Redesigning an antibody against a bacterial metal-dependent hydrolase, one trial at a time

The target is a metal-dependent hydrolase from a Saprospiraceae bacterium, and the binder is an antibody Fv with a heavy chain (HC) and a light chain (LC), each numbered sequentially from its first residue.

Target sequence: MIDNLRYPIGKWAAPQNFSPEIIDAWISDIGSCPYSLEALISGLNEEQLGWKYRPGGWTIRQICHHLADSHMNAYIRHKLTMTEELPTINPYKEELWAVMADVNEVSMKEAVQLLKLIHHRWTIYLKSLLFVELQRAYFHPEKQKRITMEESIGMYSWHCRHHLGHIELAIRSQIIK

Starting design: VH: QVQLVQSGAEVKKPGSSVKVSCKASGGSISRDLLSWVRQAPGQGLEWMGWIVLYDGRTNYAQKFQGRVIITADESSNTAYMELNSLKSEDTAVYYCAKDMWGKVTDKPPTYDPEEDIWGQGTMVTVSS VL: DIVLTQTPLSLPVSLGDQASISCRSSQSLLHGNGNTYLHWYLQKPGQSPKLLIYKVSNRFSGVPDRFSGSGSGTDFTLKISRVEAEDLGVYFCSQVGRWNIYTFGAGTKLELK

The predicted pose of the binder on its target:
């Protein structure tokens, strides 16, 4: 019941085998995310941007800025993975980032444009990677595990779809508190 | 240097299957991409698919999807290519070959033309 | 699907001639990392293909300097400045894509007139 609100498309689970078709589909999901986001939010006023997908959850405004924050980090991690040998990524406290001044002061139009530019560079880069390069990994110190590029691509495709799901829920539920 | 030695020539009837082996010596191919390529008499080369021996991950050419099965036995340093439902147009020399990328790892890949190593080829003749 | 088109399919020469073989790709072979994984092989009767040129223009170890490769994008050329008897055989271009999927040209038979 409440888990469907937190995970509208379920939790991320890596497939046992990665095919070229599934990886290309994931990159396509990442590429389309900013445009899907724009379509969902472009007609919303400031009161509606305060809607939450569940009680105690993020507002639509916070979700949008979180996507930009998260995917700037992902872009950097993916480049470091190709330039460093098993780099340890720097995790960040997303809940603390979601309440910083820029979340409230930067317009939704500006947030969407930032996300479009990040995702454009990001997907051009991801499409350039050879199969052998996709086997490279970074180390996640909180999870204490190696995450390959192909696993990470899948996780961020899910992350895009997951938060678009939260925005759809927020629009339906119109929760303020 | 790694050498690839393939199983001997085979004569098969239409509708049957063939399984060609490719054994490596002089080094492990566990983390290599190993491809199968065929060549009909007087014709060009045709890529069939690859395998990574250590985890059995494969990728097949669309033309052969559903008819080809590429497998490996990591402990014997050997790969196999099985082609099912043979037809006369499957008459060809079948080669195994290493990829120039060398190894499939989480380390920076190297592109090494010295890793372009081919087996001697296996003639498969399909006739009634 | 990438298609490599070689021309000519047969190239009769005299020893000492210059020879030129074209390979045209249906799509650009420029990879996002700036490399082009277009290679040239020579195959003699009864033998497996032997690498001559890798990544467009790099001669493989032991390949004479009379062999040169050039091109970019979709158009590639192999040149032999002075054909010798040992150069006779079938020449193939090949490419490898980002998924390590190989495509080969149909071949060019270099033969004596």
């Amino acid at each position: 019941m409440i888990d469907n609100l937190r995970y509208p498309i379920g939790k991320w689970a890596a497939p046992q085998n990665f095919s070229p078709e599934i990886i290309d589909a994931w990159i396509s999901d990442i590429g389309s995310c900013p445009y899907s986001l724009e379509a969902l939010i472009s007609g919303l006023n400031e009161e509606q941007l305060g809607w939450k997908y569940r009680p105690g959850g993020w507002t639509i405004r916070q979700i949008c800025h979180h996507l930009a924050d998260s995917h700037m980090n992902a872009y950097i991690r993916h480049k470091l993975t190709m330039t460093e040998e098993l780099p340890t990524i720097n995790p960040y406290k997303e809940e603390l980032w979601a309440v910083m001044a820029d979340v409230n002061e930067v317009s939704m139009k500006e947030a969407v444009q930032l996300l479009k530019l990040i995702h454009h560079r990001w997907t051009i880069y991801l499409k350039s990677l050879l199969f052998v390069e996709l086997q490279r990994a970074y180390f996640h110190p909180e999870k204490q595990k190696r995450i390959t590029m192909e696993e990470s691509i899948g996780m961020y495709s899910w992350h895009c779809r997951h938060h678009l799901g939260h925005i759809e829920l927020a629009i339906r539920s119109q929760i303020i508190k | 240097q790694v050498q690839l030695v393939q199983s001997g020539a085979e004569v098969k009837k239409p509708g049957s299957s063939v399984k060609v082996s490719c054994k490596a010596s002089g080094g492990s191919i566990s983390r290599d991409l190993l491809s199968w390529v065929r060549q009909a008499p007087g014709q060009g080369l045709e890529w069939m698919g690859w395998i990574v021996l250590y985890d059995g991950r494969t990728n097949y050419a669309q033309k052969f999807q559903g008819r080809v099965i590429i497998t490996a036995d990591e402990s014997s340093n050997t790969a196999y290519m099985e082609l099912n439902s043979l037809k006369s147009e499957d008459t060809a020399v079948y080669y195994c070959a290493k990829d120039m990328w060398g190894k499939v790892t989480d380390k920076p890949p190297t592109y090494d033309p010295e890793e372009d190593i081919w087996g001697q080829g296996t003639m498969v003749t399909v006739s009634s | 699907d990438i298609v490599l088109t070689q021309t000519p399919l047969s190239l009769p020469v005299s020893l000492g001639d210059q020879a030129s073989i074209s390979c045209r790709s249906s799509q650009s072979l420029l990879h996002g990392n700036g490399n082009t994984y277009l290679h040239w092989y020579l195959q003699k009767p009864g033998q497996s293909p032997k690498l001559l040129i890798y990544k467009v223009s790099n001669r493989f170890s032991g390949v004479p300097d009379r062999f040169s490769g050039s091109g970019s994008g979709t158009d590639f050329t192999l040149k032999i400045s002075r054909v010798e008897a040992e150069d006779l055989g079938v020449y193939f271009c090949s490419q490898v894509g980002r998924w390590n999927i190989y495509t080969f040209g149909a071949g060019t038979k270099l033969e004596l007139k």

The structures are computed models, and whether each mutation helps, hurts or leaves binding unchanged is also a computed judgement, not a laboratory measurement.

Problem: Trial 1 makes two mutations in the heavy chain of the incumbent, the best design so far: L33Y in CDR-H1 and V104I in CDR-H3. Can a larger aromatic residue and a slightly longer aliphatic one improve the starting design?

Solution: The pair is predicted to be deleterious, so the starting design remains the incumbent. HC Tyr33 still rests against target Phe131, as Leu33 did, but HC Ile104 loses the contacts Val104 made with Phe131 and Gln135. Nearby, HC Trp101 also comes away from Leu130 and Val132. The added bulk may fit poorly here, though the trial can't say which mutation is at fault.

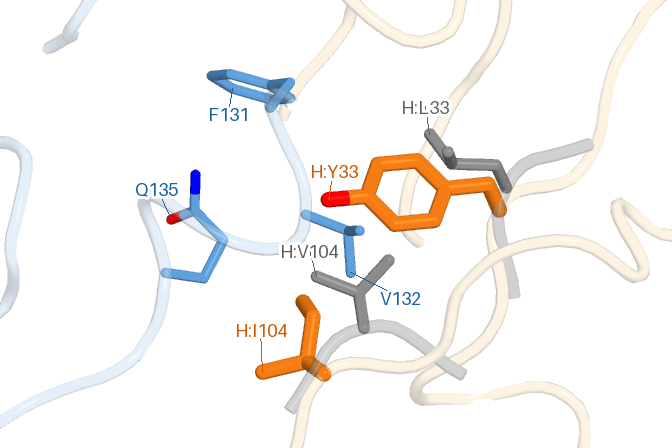
Close-up of HC L33Y and V104I near target residues Phe131, Val132 and Gln135, with old side chains in gray, new ones in orange and the target's residues in blue. Dashes in these pictures mark polar contacts in a single prediction; the text follows the consensus of the predictions, so the two can differ.

Problem: Trial 2 combines HC D106R in CDR-H3 with LC H31N in CDR-L1. What happens when an acidic side chain becomes a basic one while a histidine shrinks to asparagine?

Solution: This combination is predicted to be deleterious, and the incumbent stays. HC Asp106 had a salt bridge with target Arg146 and lay against Arg136; HC Arg106 has neither and sits by Glu85 instead. LC Asn31 keeps the side-chain hydrogen bond to the backbone of Ser128 but loses contact with Leu130. A likely factor is charge, since arginine would repel the target's arginines, but the two mutations are not separated.

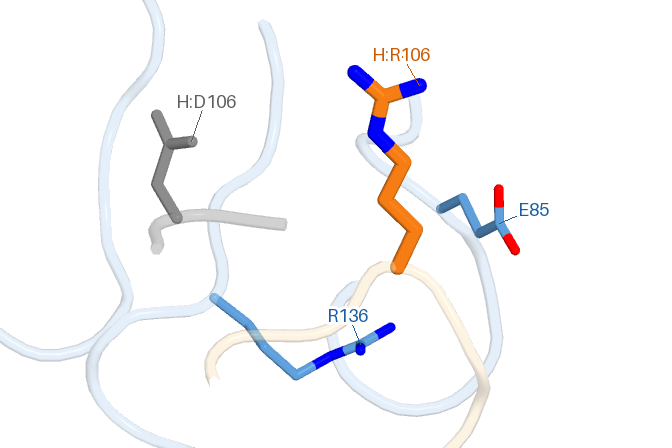
HC D106R near target residues Glu85 and Arg136, with the old binder laid onto the new pose.

Problem: In trial 3, both mutations fall in CDR-L3: LC V96I and LC N100F. Does this loop gain from more hydrophobic bulk?

Solution: Yes, the pair is predicted to be beneficial and becomes the new incumbent. LC Asn100 had only slight contact with target Phe131 and Val132, whereas Phe100 lies against both and Leu130 as well. Residue 96 has no lasting target contact before or after. A hydrophobic ring plausibly suits this greasy patch, although the contribution of V96I remains unknown. Some heavy-chain packing is lost, including that of HC Trp101 on Leu130 and Val132.

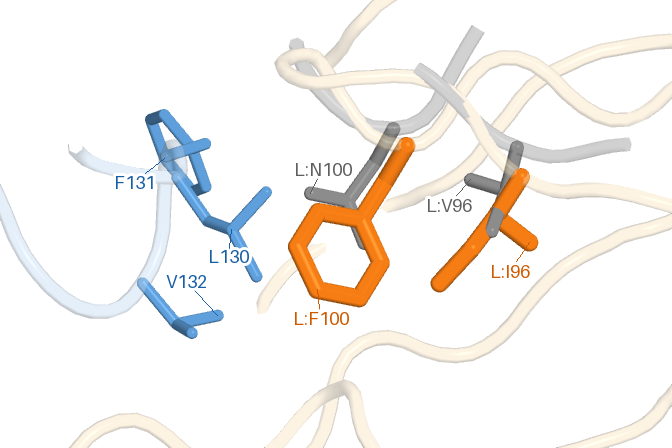
LC N100F and V96I, shown with target residues Leu130, Phe131 and Val132.

Problem: Trial 4 tests a single mutation in CDR-L1, LC N33H. Is histidine any better than asparagine at this position?

Solution: The computed verdict is neutral, so the incumbent is kept. LC Asn33 makes only light contact with target Ser128 and Leu130, and His33 makes equally light contact with Ser128 and Glu133. With so little engaged on either side, a small effect is unsurprising.

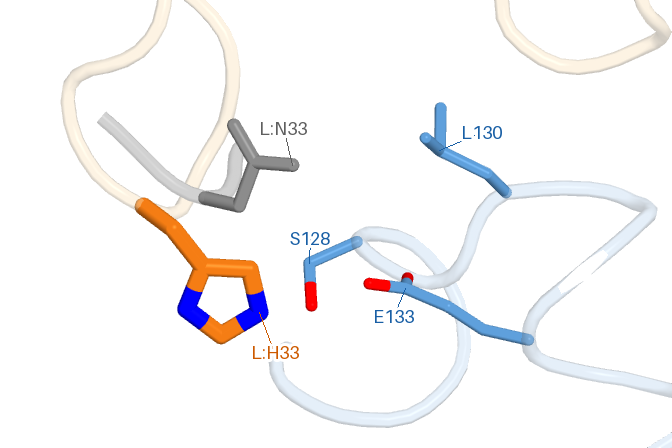
LC N33H beside target residues Ser128, Leu130 and Glu133.

Problem: Trial 5 returns to CDR-H3 with HC D106W alone. Can a large aromatic surface stand in for a small acidic side chain?

Solution: HC D106W is predicted to be deleterious and is not carried forward. Trp106 gains packing against target Leu86, Arg136 and Arg146, and the backbone hydrogen bond to Arg136 survives. What disappears is the salt bridge from Asp106 to Arg146. The likely lesson is that extra surface doesn't make up for the lost negative charge.

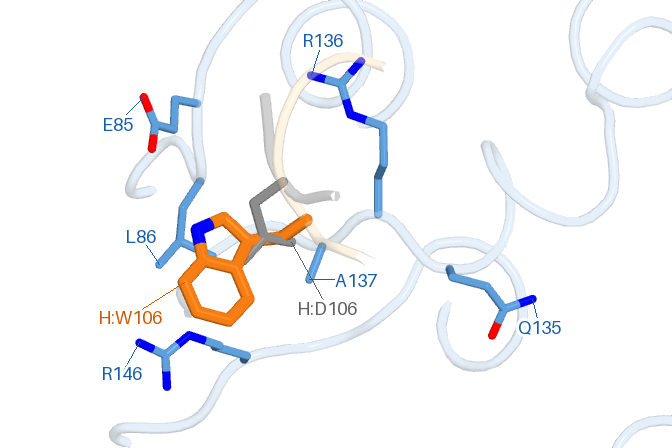
HC D106W with target residues Glu85, Leu86, Gln135, Arg136, Ala137 and Arg146.

Problem: Trial 6 changes LC F100I in CDR-L3. Does the position need an aromatic ring, or will a branched aliphatic side chain do?

Solution: Isoleucine is predicted to be deleterious here, leaving Phe100 in the incumbent. LC Phe100 lies against target Leu130, Phe131 and Val132, while Ile100 reaches only Phe131. HC Trp101 regains contact with Leu130 and Val132, yet the design still ranks lower. The smaller side chain probably covers too little of the hydrophobic patch.

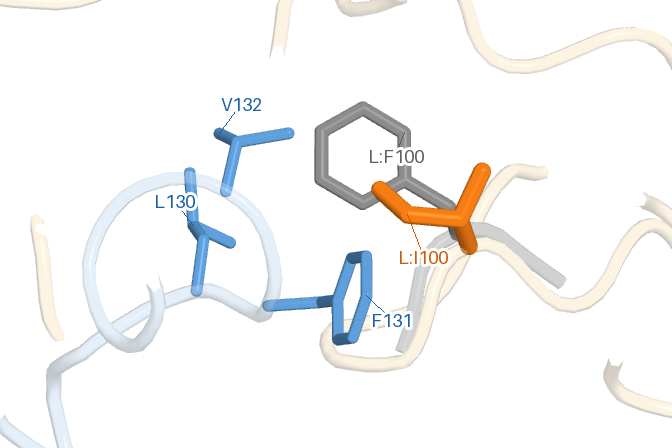
LC F100I facing target residues Leu130, Phe131 and Val132.

Problem: Trial 7 makes one mutation in CDR-H2, HC W50D. How does the interface respond when a large aromatic residue becomes a small charged one?

Solution: HC W50D is predicted to be strongly deleterious, and the incumbent is unchanged. Trp50 stacks its bulk against target Phe131; with Asp50, the model no longer places the residue reliably against the target. An acidic side chain offers little to a hydrophobic phenylalanine, which is a reasonable explanation for the drop.

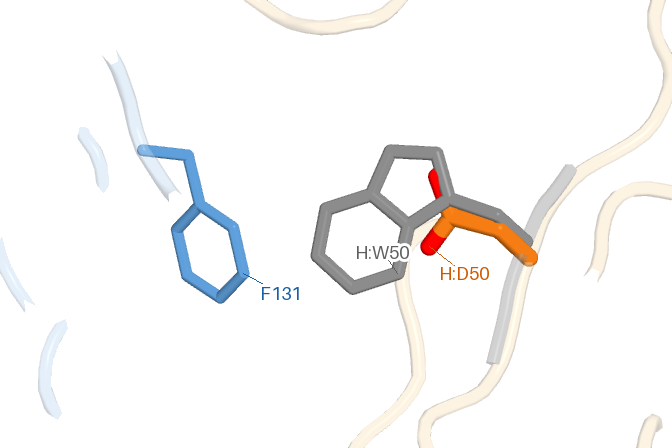
HC W50D near target residue Phe131, with the variant laid onto the earlier design's pose.

Problem: Trial 8 tests HC V104T in CDR-H3. The two side chains are similar in size, but threonine carries a hydroxyl. Does that matter?

Solution: It matters a great deal in the model, where V104T is predicted to be severely deleterious and is dropped. HC Val104 packs against target Gln135, and Thr104 holds no lasting contact. Neighbouring HC Asp106 also loses its backbone hydrogen bond to Arg136 and its salt bridge with Arg146. Threonine's greater polarity may be the cause, since size hardly changes.

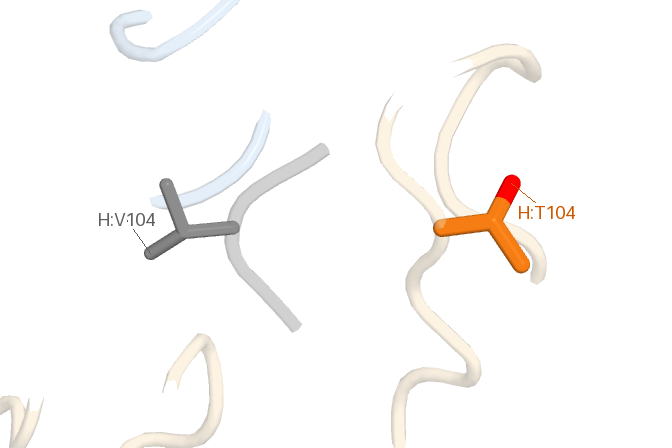
HC V104T, with the old binder laid onto the new pose and no target residue close enough to be drawn.

Problem: Trial 9 makes neighbouring mutations in CDR-L3, LC G97K and LC R98Y. Can the loop take a long basic side chain at 97 while exchanging its arginine for tyrosine?

Solution: The double mutant is predicted to be heavily deleterious, so both residues revert. LC Arg98 has a salt bridge with target Asp24 and side-chain hydrogen bonds to the backbone of Leu126, Lys127 and Leu129. LC Gly97 has only faint contact with Leu130. Neither new residue is placed with confidence. Tyrosine cannot supply arginine's positive charge, a probable part of the loss, but G97K may contribute too.

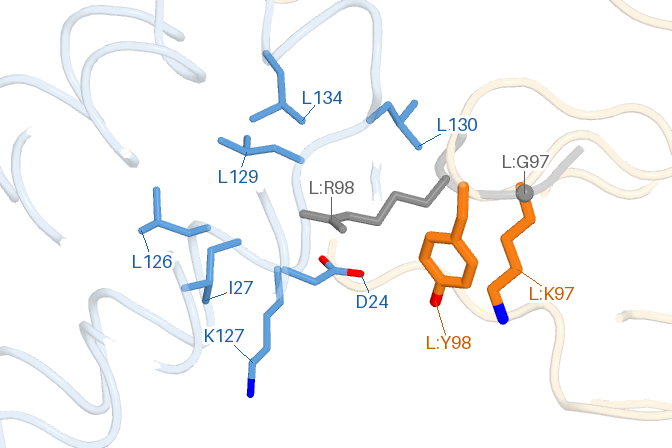
LC R98Y and G97K around target residues Asp24, Ile27, Leu126, Lys127, Leu129, Leu130 and Leu134, with the variant laid onto the earlier design's pose.

Problem: Trial 10 pairs HC P113G in CDR-H3 with LC F100N in CDR-L3, which puts the original asparagine back at light-chain position 100. Is that a step backwards?

Solution: No: the combination is predicted to be beneficial and takes over as the incumbent. LC Phe100 made only hydrophobic contacts, whereas Asn100 now hydrogen-bonds through its side chain to the backbone of target Phe131 and Val132 while still lying against both. HC residue 113 has no lasting target contact before or after. Asparagine's polar side chain plausibly suits the exposed backbone, but the share owed to P113G is unresolved. The gain comes even though LC Arg98 loses some of its hydrogen bonds.

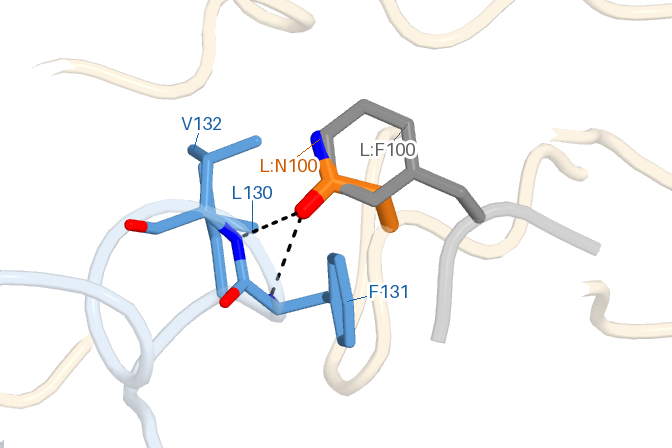
LC F100N with target residues Leu130, Phe131 and Val132.

Problem: Trial 11 combines HC V104L in CDR-H3 with LC N100Y in CDR-L3. Do two larger side chains improve on the incumbent?

Solution: Together they are predicted to be neutral, and the incumbent stays in place. HC Leu104 keeps the contact with target Gln135 and adds one with Val132. LC Tyr100, by contrast, has no lasting contact, so Asn100's hydrogen bonds to Phe131 and Val132 are gone. A gain at one position may offset a loss at the other, though the pair cannot prove it.

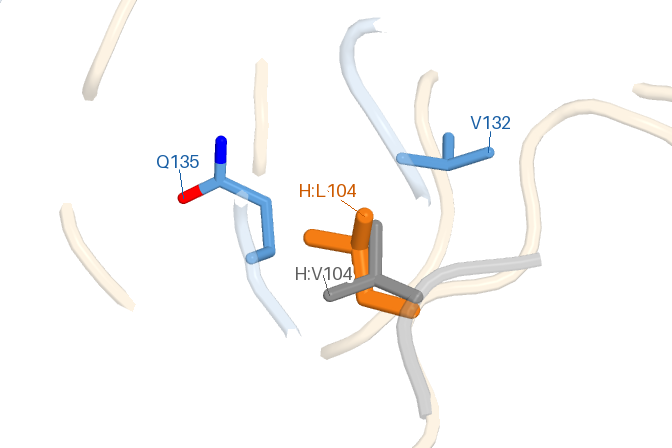
HC V104L next to target residues Val132 and Gln135.

Problem: Trial 12 replaces two charged residues with their neutral amide relatives, or near relatives: HC D106N in CDR-H3 and LC R98Q in CDR-L3. Are similar shapes enough without the charge?

Solution: The pair is predicted to be deleterious and goes no further. HC Asp106 loses its salt bridge with target Arg146, and Asn106 instead hydrogen-bonds through its side chain to the backbone of Ala137. LC Arg98 loses its salt bridge with Asp24, leaving Gln98 with only weak contacts. Lost charge pairing is the likely reason, with the two sites' shares unknown.

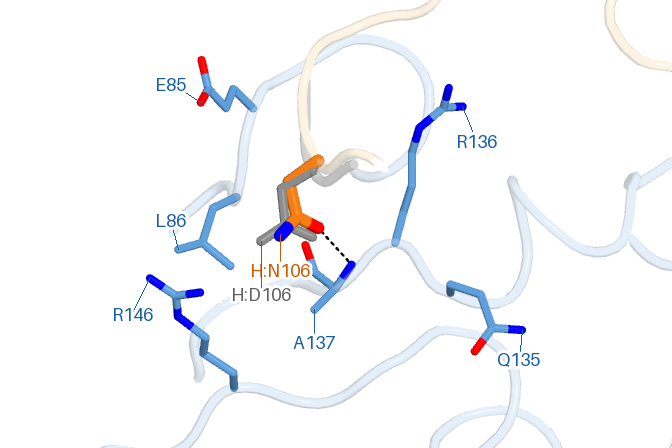
HC D106N among target residues Glu85, Leu86, Gln135, Arg136, Ala137 and Arg146.

Problem: Trial 13 keeps the acid but lengthens it with HC D106E in CDR-H3, and swaps an aromatic residue for a basic one with LC W99R in CDR-L3. Is this a better use of charge?

Solution: The computed answer is a large loss: the pair is predicted to be strongly deleterious, and the incumbent survives. HC Glu106 preserves both the backbone hydrogen bond to target Arg136 and the salt bridge with Arg146, so its contacts don't explain the fall. LC Trp99 had packed against Pro20, Ile23 and Leu134; Arg99 keeps only Pro20 and gains a salt bridge with Asp24. Losing hydrophobic surface at 99 is the likelier problem, but the mutations were made together.

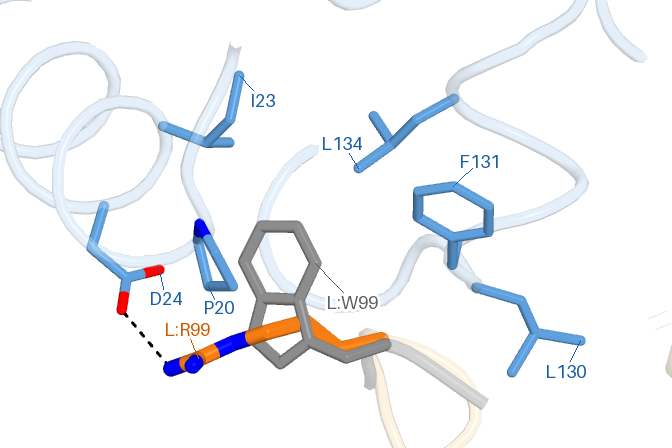
LC W99R surrounded by target residues Pro20, Ile23, Asp24, Leu130, Phe131 and Leu134.

Problem: Trial 14 goes back to CDR-H2 with HC W50N. Does a polar side chain work at this position if it carries no charge?

Solution: HC W50N is predicted to be strongly deleterious and is rejected. Trp50's packing against target Phe131 vanishes, and Asn50 makes no lasting contact. HC Arg57 also loses its hydrogen bond to the backbone of Phe18. Because neutral asparagine fails as aspartate did, the missing hydrophobic bulk is a better explanation than charge alone.

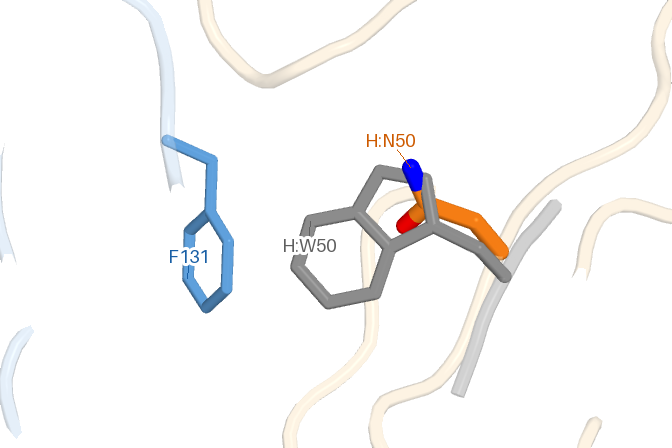
HC W50N and target residue Phe131.

Problem: Trial 15 puts HC L33Y in CDR-H1 together with LC G97R in CDR-L3. Can the interface absorb two larger side chains at these sites?

Solution: The pair is predicted to be markedly deleterious, so neither is kept. HC Leu33 sits against target Phe131 and Val132, and LC Gly97 only grazes Leu130. In the variant, neither residue is positioned reliably. Crowding is one possible reason, but the trial doesn't show which mutation does the damage.

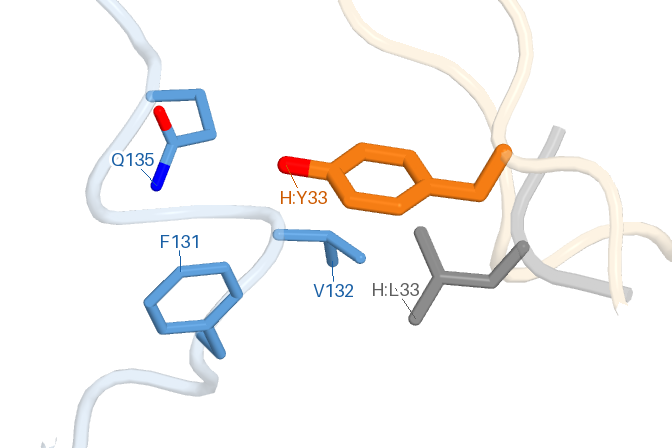
HC L33Y with target residues Phe131, Val132 and Gln135.

Problem: Trial 16 repeats LC N33H in CDR-L1, now in an incumbent that carries HC Gly113 and LC Asn100. Does the changed background alter the verdict?

Solution: This time N33H is predicted to be beneficial, and it becomes the new incumbent. LC Asn33 had a hydrogen bond to target Glu133. His33 keeps a hydrogen bond there, adds another to Tyr125, and packs against Tyr125 and Met82. Histidine can offer both an aromatic ring and polar nitrogens, which plausibly suits this mixed pocket. The contacts don't reveal why the new background lets it reach in.

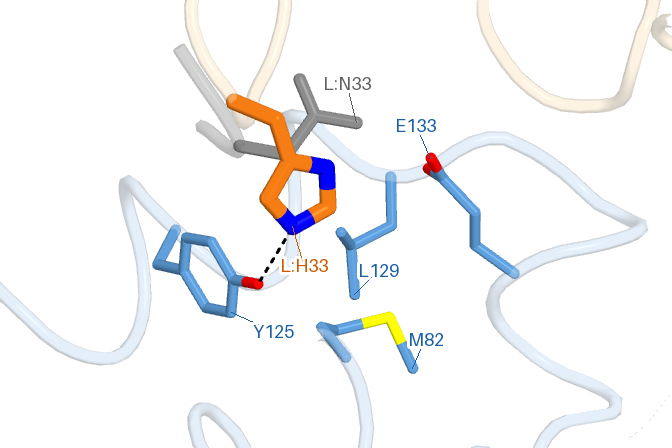
LC N33H near target residues Met82, Tyr125, Leu129 and Glu133.

The overall best is the design from trial 16, predicted to be far better than the start. It differs from the start by HC P113G, LC V96I and LC N33H, with LC residue 100 back to asparagine.

Final design: VH: QVQLVQSGAEVKKPGSSVKVSCKASGGSISRDLLSWVRQAPGQGLEWMGWIVLYDGRTNYAQKFQGRVIITADESSNTAYMELNSLKSEDTAVYYCAKDMWGKVTDKPPTYDGEEDIWGQGTMVTVSS VL: DIVLTQTPLSLPVSLGDQASISCRSSQSLLHGHGNTYLHWYLQKPGQSPKLLIYKVSNRFSGVPDRFSGSGSGTDFTLKISRVEAEDLGVYFCSQIGRWNIYTFGAGTKLELK

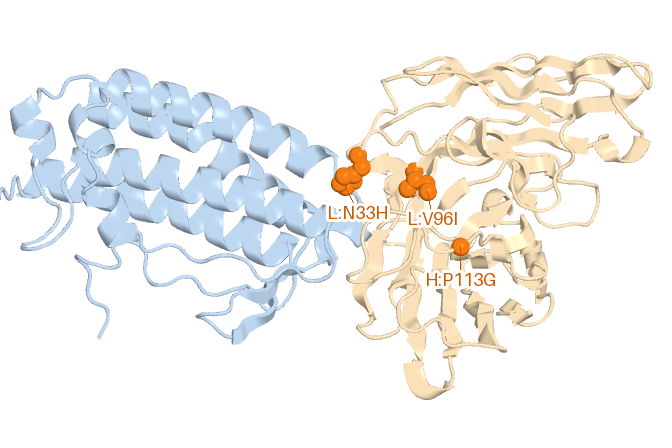
The whole final complex, with the target in pale blue, the binder in pale orange and the side chains that differ from the start as orange spheres.

What does this target want from a binder? The predictions favor a hydrophobic core around target Phe131. HC Trp50 is its clearest requirement, since both small polar replacements fail badly. HC Leu33 belongs to the same core, and tyrosine there appears only in losing pairs. LC Trp99 covers Pro20, Ile23 and Leu134, and arginine looks like a poor substitute, though it was tried only alongside another mutation.

Around that core, charge matters. HC position 106 favors an acid facing Arg146: tryptophan alone is worse, and arginine and asparagine both sit in losing pairs. Glutamate keeps the contacts, but its own effect is unresolved. LC Arg98 pairs with Asp24, and its replacements also appear only in losing pairs.

HC position 104 favors an aliphatic side chain. Threonine is clearly poor, leucine is tolerated in a neutral pair, and isoleucine sits in a losing one. LC position 100 depends on its surroundings: phenylalanine beats isoleucine in one background, while asparagine works well beside HC Gly113. LC position 33 favors histidine, but only in the later background. Finally, it is prudent to leave LC Gly97 small, as both pairs that put a long basic residue there fare very badly.